# Fitting a nanobody to a Leptospira VapC toxin

How do you cover a patch of aromatic side chains when it is ringed by lysines, arginines and glutamates? Burying the rings is favorable, but burying a charge without a partner is costly. That is the problem posed by this largely helical site on a Leptospira VapC family toxin, from a type II toxin-antitoxin system.

Target: MIKTIIDTGPIVAFFDESDNYCLQVRSFLKNFKGRLFTSLAVVTEVSYLLSDNKRIQKAFIEWINNNAISILNQDNEHFTSILYFMDKYSDRPMDFADASLMTLSDVYEINNIFTLDSDFRFYKSKKGKSLKIINENMIKD

Starting nanobody: QVQLVESGGGLVQAGGSLRLSCAASGSILSAIFIGWYRQAPGKQRELVAAIIGGGITEYADSVKGRFTLSRDNAKNTVYLQMNSLKPEDTAVYYCNVSLGGDYWGQGTQVTVSS

Every structure and outcome here is a computed prediction, with no measurement behind it. Numbering is sequential along each chain, without an antibody numbering scheme.

At the start, the binder's CDR1 and CDR2 lie against target F14, F15, R26, L29 and N66. Target K30 meets binder F33, hydrogen bonds with N96 and S98, and forms a salt bridge with D102. Each candidate is made from, and compared with, the working design, meaning the best so far.

## F33W and S98Y

Binder F33 and S98 both rest against target K30, and the serine also hydrogen bonds to its backbone. This candidate comes out far behind in the prediction, with no reliable pose. Two larger rings may crowd the lysine, so the starting design stays.

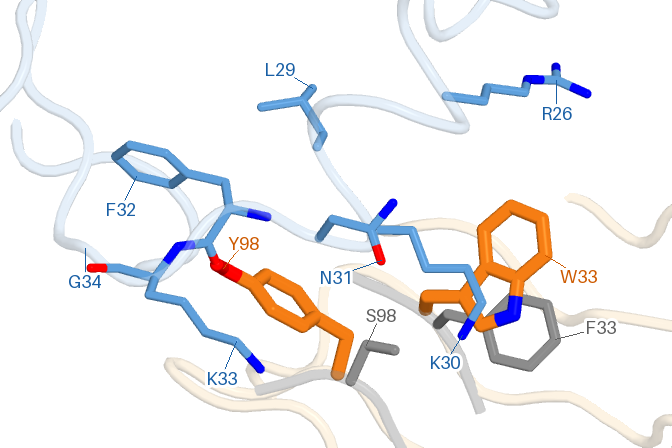
S98Y and F33W near target K30, with old side chains gray, new ones orange and target residues blue. Throughout, dashed lines are the polar contacts of just the one model drawn; a bond that most other predictions lack is treated as absent in the text.

## I52W and G54Y

In CDR2, I52 contacts target F14 and R26, while G54 only grazes F15, A59, E62 and W63. The pair comes out ahead and becomes the working design.

W52 keeps both contacts and reaches K30, and Y54 lies against target E62 and N66. Broad rings probably cover the hydrocarbon stretches of these polar side chains well. Binder E58 loses its salt bridge to target R26, but also its unfavorable closeness to E17.

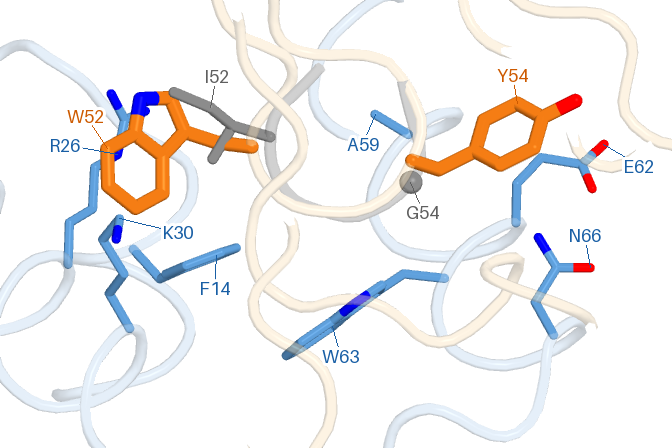
G54Y and I52W with target F14, R26, K30, E62 and N66.

## W52E and Y54D

Acids replace the tryptophan on target F14, R26 and K30 and the tyrosine on E62 and N66. The prediction puts this far behind, without a dependable pose, and it is dropped. Despite the basic residues nearby, losing ring surface and placing an acid near E62 probably cost too much.

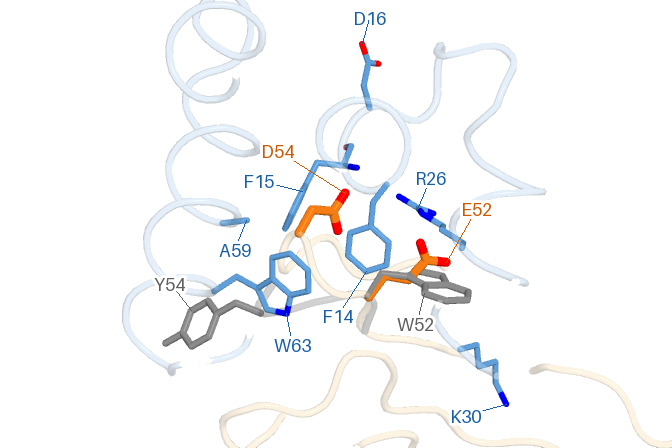
W52E and Y54D, overlaid on the earlier pose, with target F14, R26, K30 and W63.

## S30P, F33L, N96K and G100S

Binder S30 touches target A68, F33 and N96 engage K30, and G100 skims F32 and K33. The candidate falls far behind and is set aside. No trustworthy pose emerges; a new lysine beside target K30 is one suspect among four mutations.

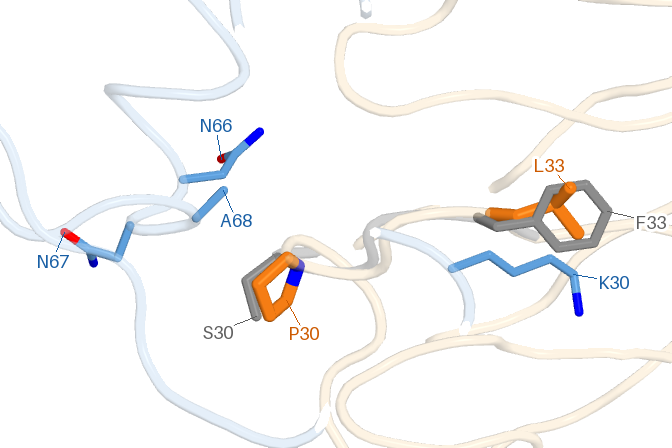
S30P and F33L, overlaid on the earlier pose, near target K30 and A68.

## S30G, I32V, I34V and G100F

Binder S30 sits on target A68, and I32 on target F14, L29 and W63. I34 has no steady contact, and G100 hardly reaches F32 and K33. This set comes out ahead, and all four mutations carry forward.

G30 makes a backbone hydrogen bond to target W63, V32 retains target F14 and L29, and V34 still lacks a steady contact. F100 now lies against target R35. Smaller residues may let CDR1 settle closer while the ring adds surface, but the credit cannot be divided.

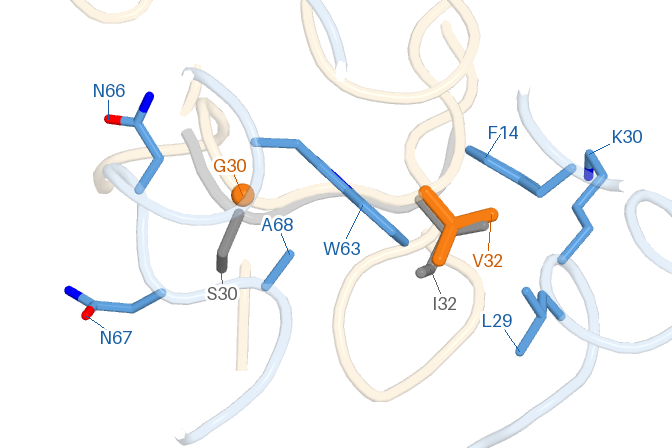
I32V and S30G with target F14, L29, W63 and A68.

## F33L and F100I

Two binder rings become aliphatic: F33 on target K30 and F100 on R35. The result is behind in the prediction, so both phenylalanines stay.

L33 still meets K30, but I100 only brushes R35 and its surroundings, and binder W52 loses its K30 contact. Flat rings seem to cover these long, basic side chains better.

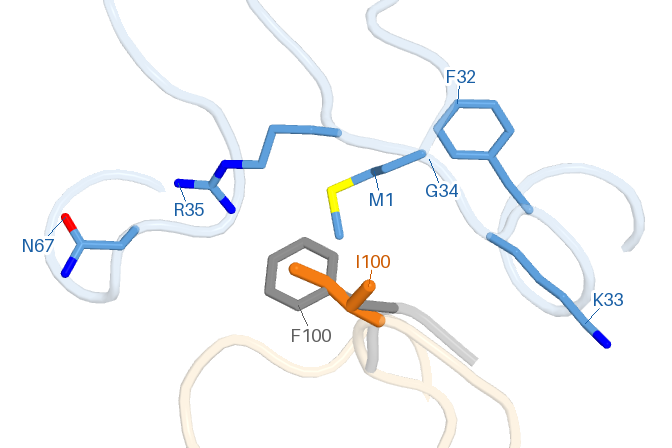
F100I beside target K33, G34 and R35.

## W52V, Y54W, N96Y and F100Y

Binder W52 covers target F14, R26 and K30, and Y54 by now rests on A59, E62 and W63. N96 bonds to K30, and F100 lies on R35. The combination lands far behind and is discarded. With no credible pose, the cause is unclear, though shrinking W52 and enlarging N96 could both disturb K30.

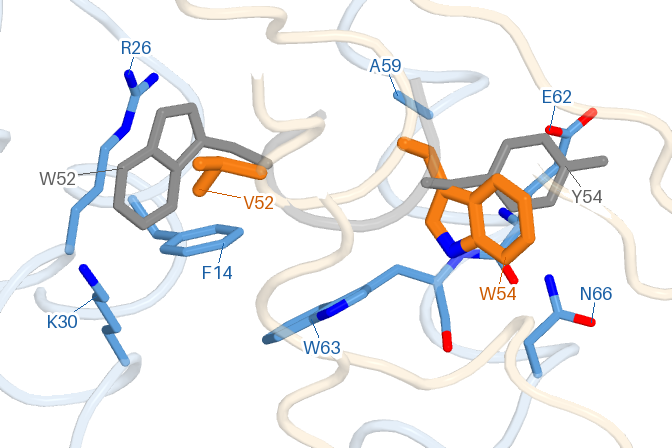
Y54W and W52V with target F14, K30, E62 and W63.

## L29Q, G30I, G53P and T57S

Binder L29 contacts target N66, and G30 bonds to W63. G53 lightly touches F14 and W63, as T57 does E17. Far behind in the prediction, this candidate has no convincing pose and is not kept. Isoleucine and proline may restrict loop shapes that the glycines allow.

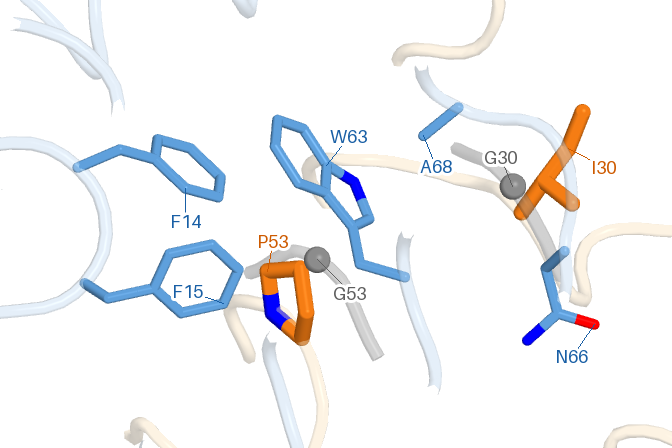
G30I and G53P near target F14, W63 and N66.

## I56Y and G101I

Binder I56 nestles against target F15, I56 and A59, while G101 skirts F32 and K33. The pair comes out far behind, leaving the working design unchanged. No pose is reliable, and the added bulk at either position might be responsible.

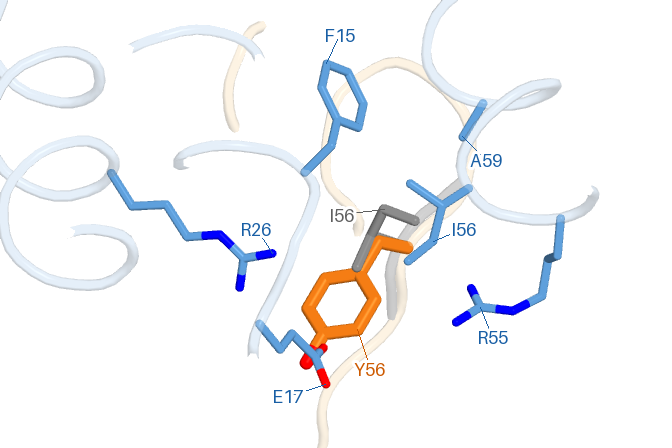
I56Y, overlaid on the earlier pose, with target F15, I56 and A59.

## F33R and N96D

Both mutations concern target K30, which F33 leans on and N96 hydrogen bonds to. The prediction places the candidate far behind, with an uncertain pose, and it goes no further. Aspartate could in principle pair with the lysine, but the arginine would bring a like charge alongside it.

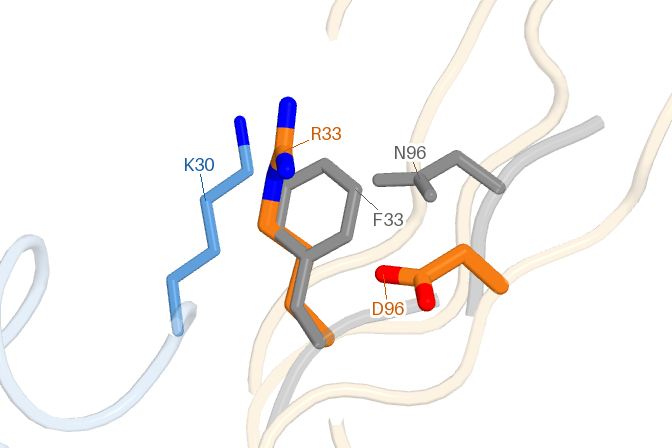
F33R and N96D around target K30.

## W52Y and Y54W

The CDR2 rings trade places, with W52 starting on target F14, R26 and K30, and Y54 on A59, E62 and W63. The swap comes out far behind and is dropped.

Y52 holds F14 and R26 but misses K30. W54 contacts E62, W63 and N66 but not A59, and binder I56 loses touch with target I56. Ring size and placement appear to matter beyond aromatic character alone.

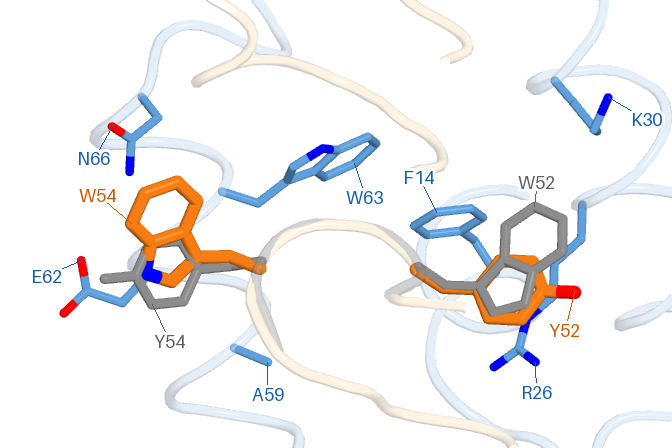
Y54W and W52Y with target F14, R26, K30, E62 and W63.

## L29D, A31F, W52I and Y54G

Binder L29 rests on target N66, and A31 bonds through its backbone to W63. The other two mutations restore the starting residues, removing W52 from F14, R26 and K30 and Y54 from A59, E62 and W63. This candidate comes out behind and is not adopted.

D29 and G54 make only glancing contact, and I52 misses K30. F31 keeps its backbone bond, but G30 loses its own. Binder F33 gains target R26, and E58 regains both the R26 salt bridge and its closeness to E17. The lost packing probably outweighs these additions.

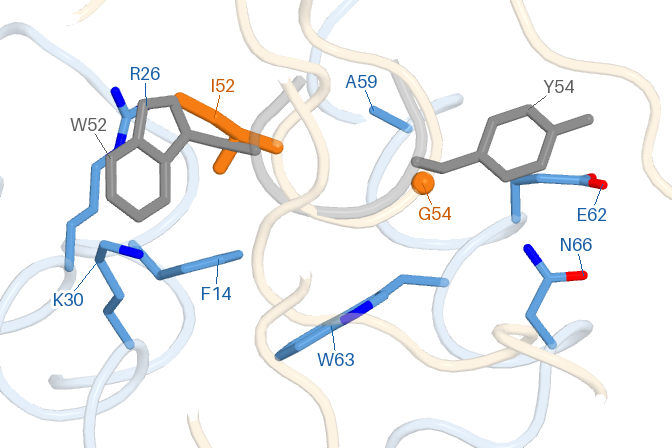
Y54G and W52I with target F14, R26, K30, A59 and W63.

## G30Y, A31S, I56F and N96Y

Binder G30 and A31 make backbone bonds to target W63, binder I56 meets target F15, I56 and A59, and N96 bonds to K30. These mutations come out far behind and are abandoned. No firm pose is found, perhaps because three new rings overfill close contacts.

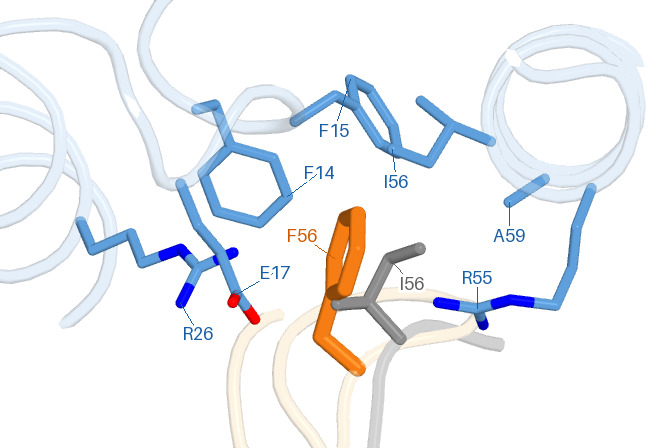
I56F near target F15, I56 and A59.

## G30H and F33Q

Binder G30 bonds to target W63, and F33 lies along K30. In the prediction the pair is far behind, so the working design stands.

H30 keeps the backbone bond and adds target N66 and A68. Q33 hydrogen bonds to K30, while binder S98 loses its bond to that lysine's backbone. Giving up the ring may be costly, but the contacts do not explain so large a drop.

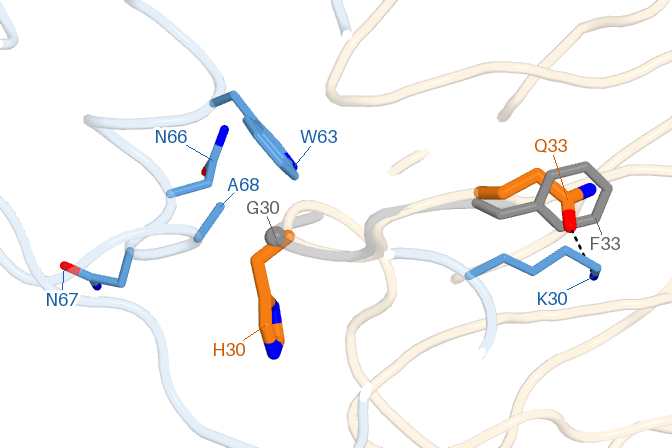
G30H and F33Q with target K30, W63, N66 and A68.

## G55S and F100Y

Binder G55 sits at the fringe of target R55 and A59, and F100 rests on R35. This candidate comes out ahead, and both mutations are kept.

S55 remains peripheral. Y100 preserves the R35 contact and adds a hydrogen bond to the backbone of target N67. Its hydroxyl is the likelier source of the gain, although the mutations are not tested separately.

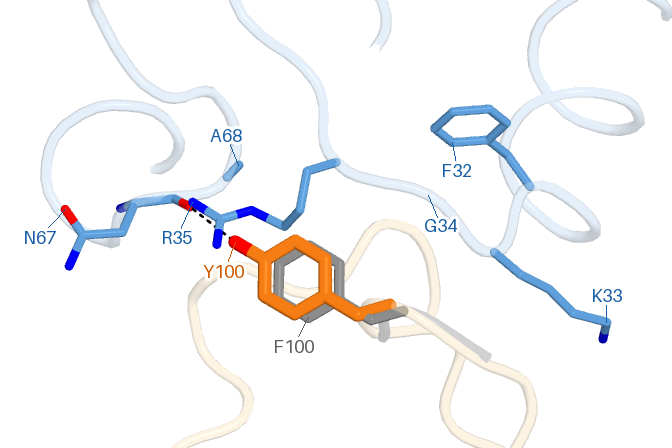
F100Y with target R35 and N67.

## The resulting design

That last candidate is the best overall, far ahead of the start and with a confidently predicted interface. It carries S30G, I32V, I34V, I52W, G54Y, G55S and G100Y.

Final nanobody: QVQLVESGGGLVQAGGSLRLSCAASGSILGAVFVGWYRQAPGKQRELVAAIWGYSITEYADSVKGRFTLSRDNAKNTVYLQMNSLKPEDTAVYYCNVSLYGDYWGQGTQVTVSS

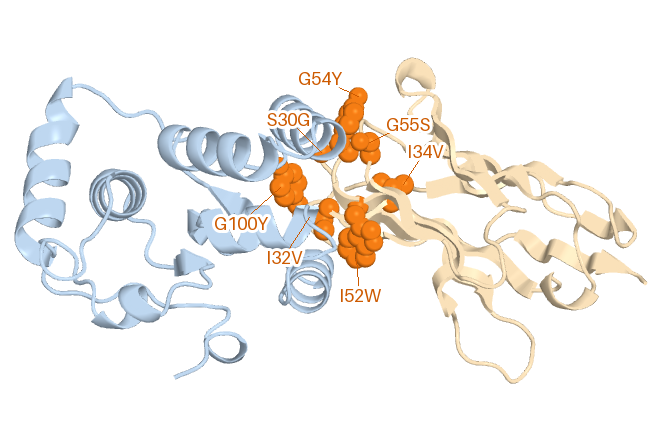
The whole final complex, with the target pale blue, the binder pale orange and side chains that differ from the start as orange spheres.

## What this target wants from a binder

The predictions favor surrounding target K30 with both rings and polar partners: binder F33 and W52 for packing, N96 and S98 for hydrogen bonds, and D102 for charge. W52 also covers target F14 and R26. Tyrosine suits binder position 54, against target A59, E62 and W63, and position 100, against R35 and the N67 backbone.

Elsewhere they favor modest side chains. Binder G30 and A31 bond through their backbones to target W63, V32 meets target F14 and L29, binder L29 rests on target N66, and binder I56 fits against target F15, I56 and A59.

Since every candidate combines mutations, the warnings apply to combinations. The predictions disfavor those that replace F33, put acids at binder 52 and 54 or swap their rings, add bulk at 30, 56, 96 or 98, or bring positive charge near target K30.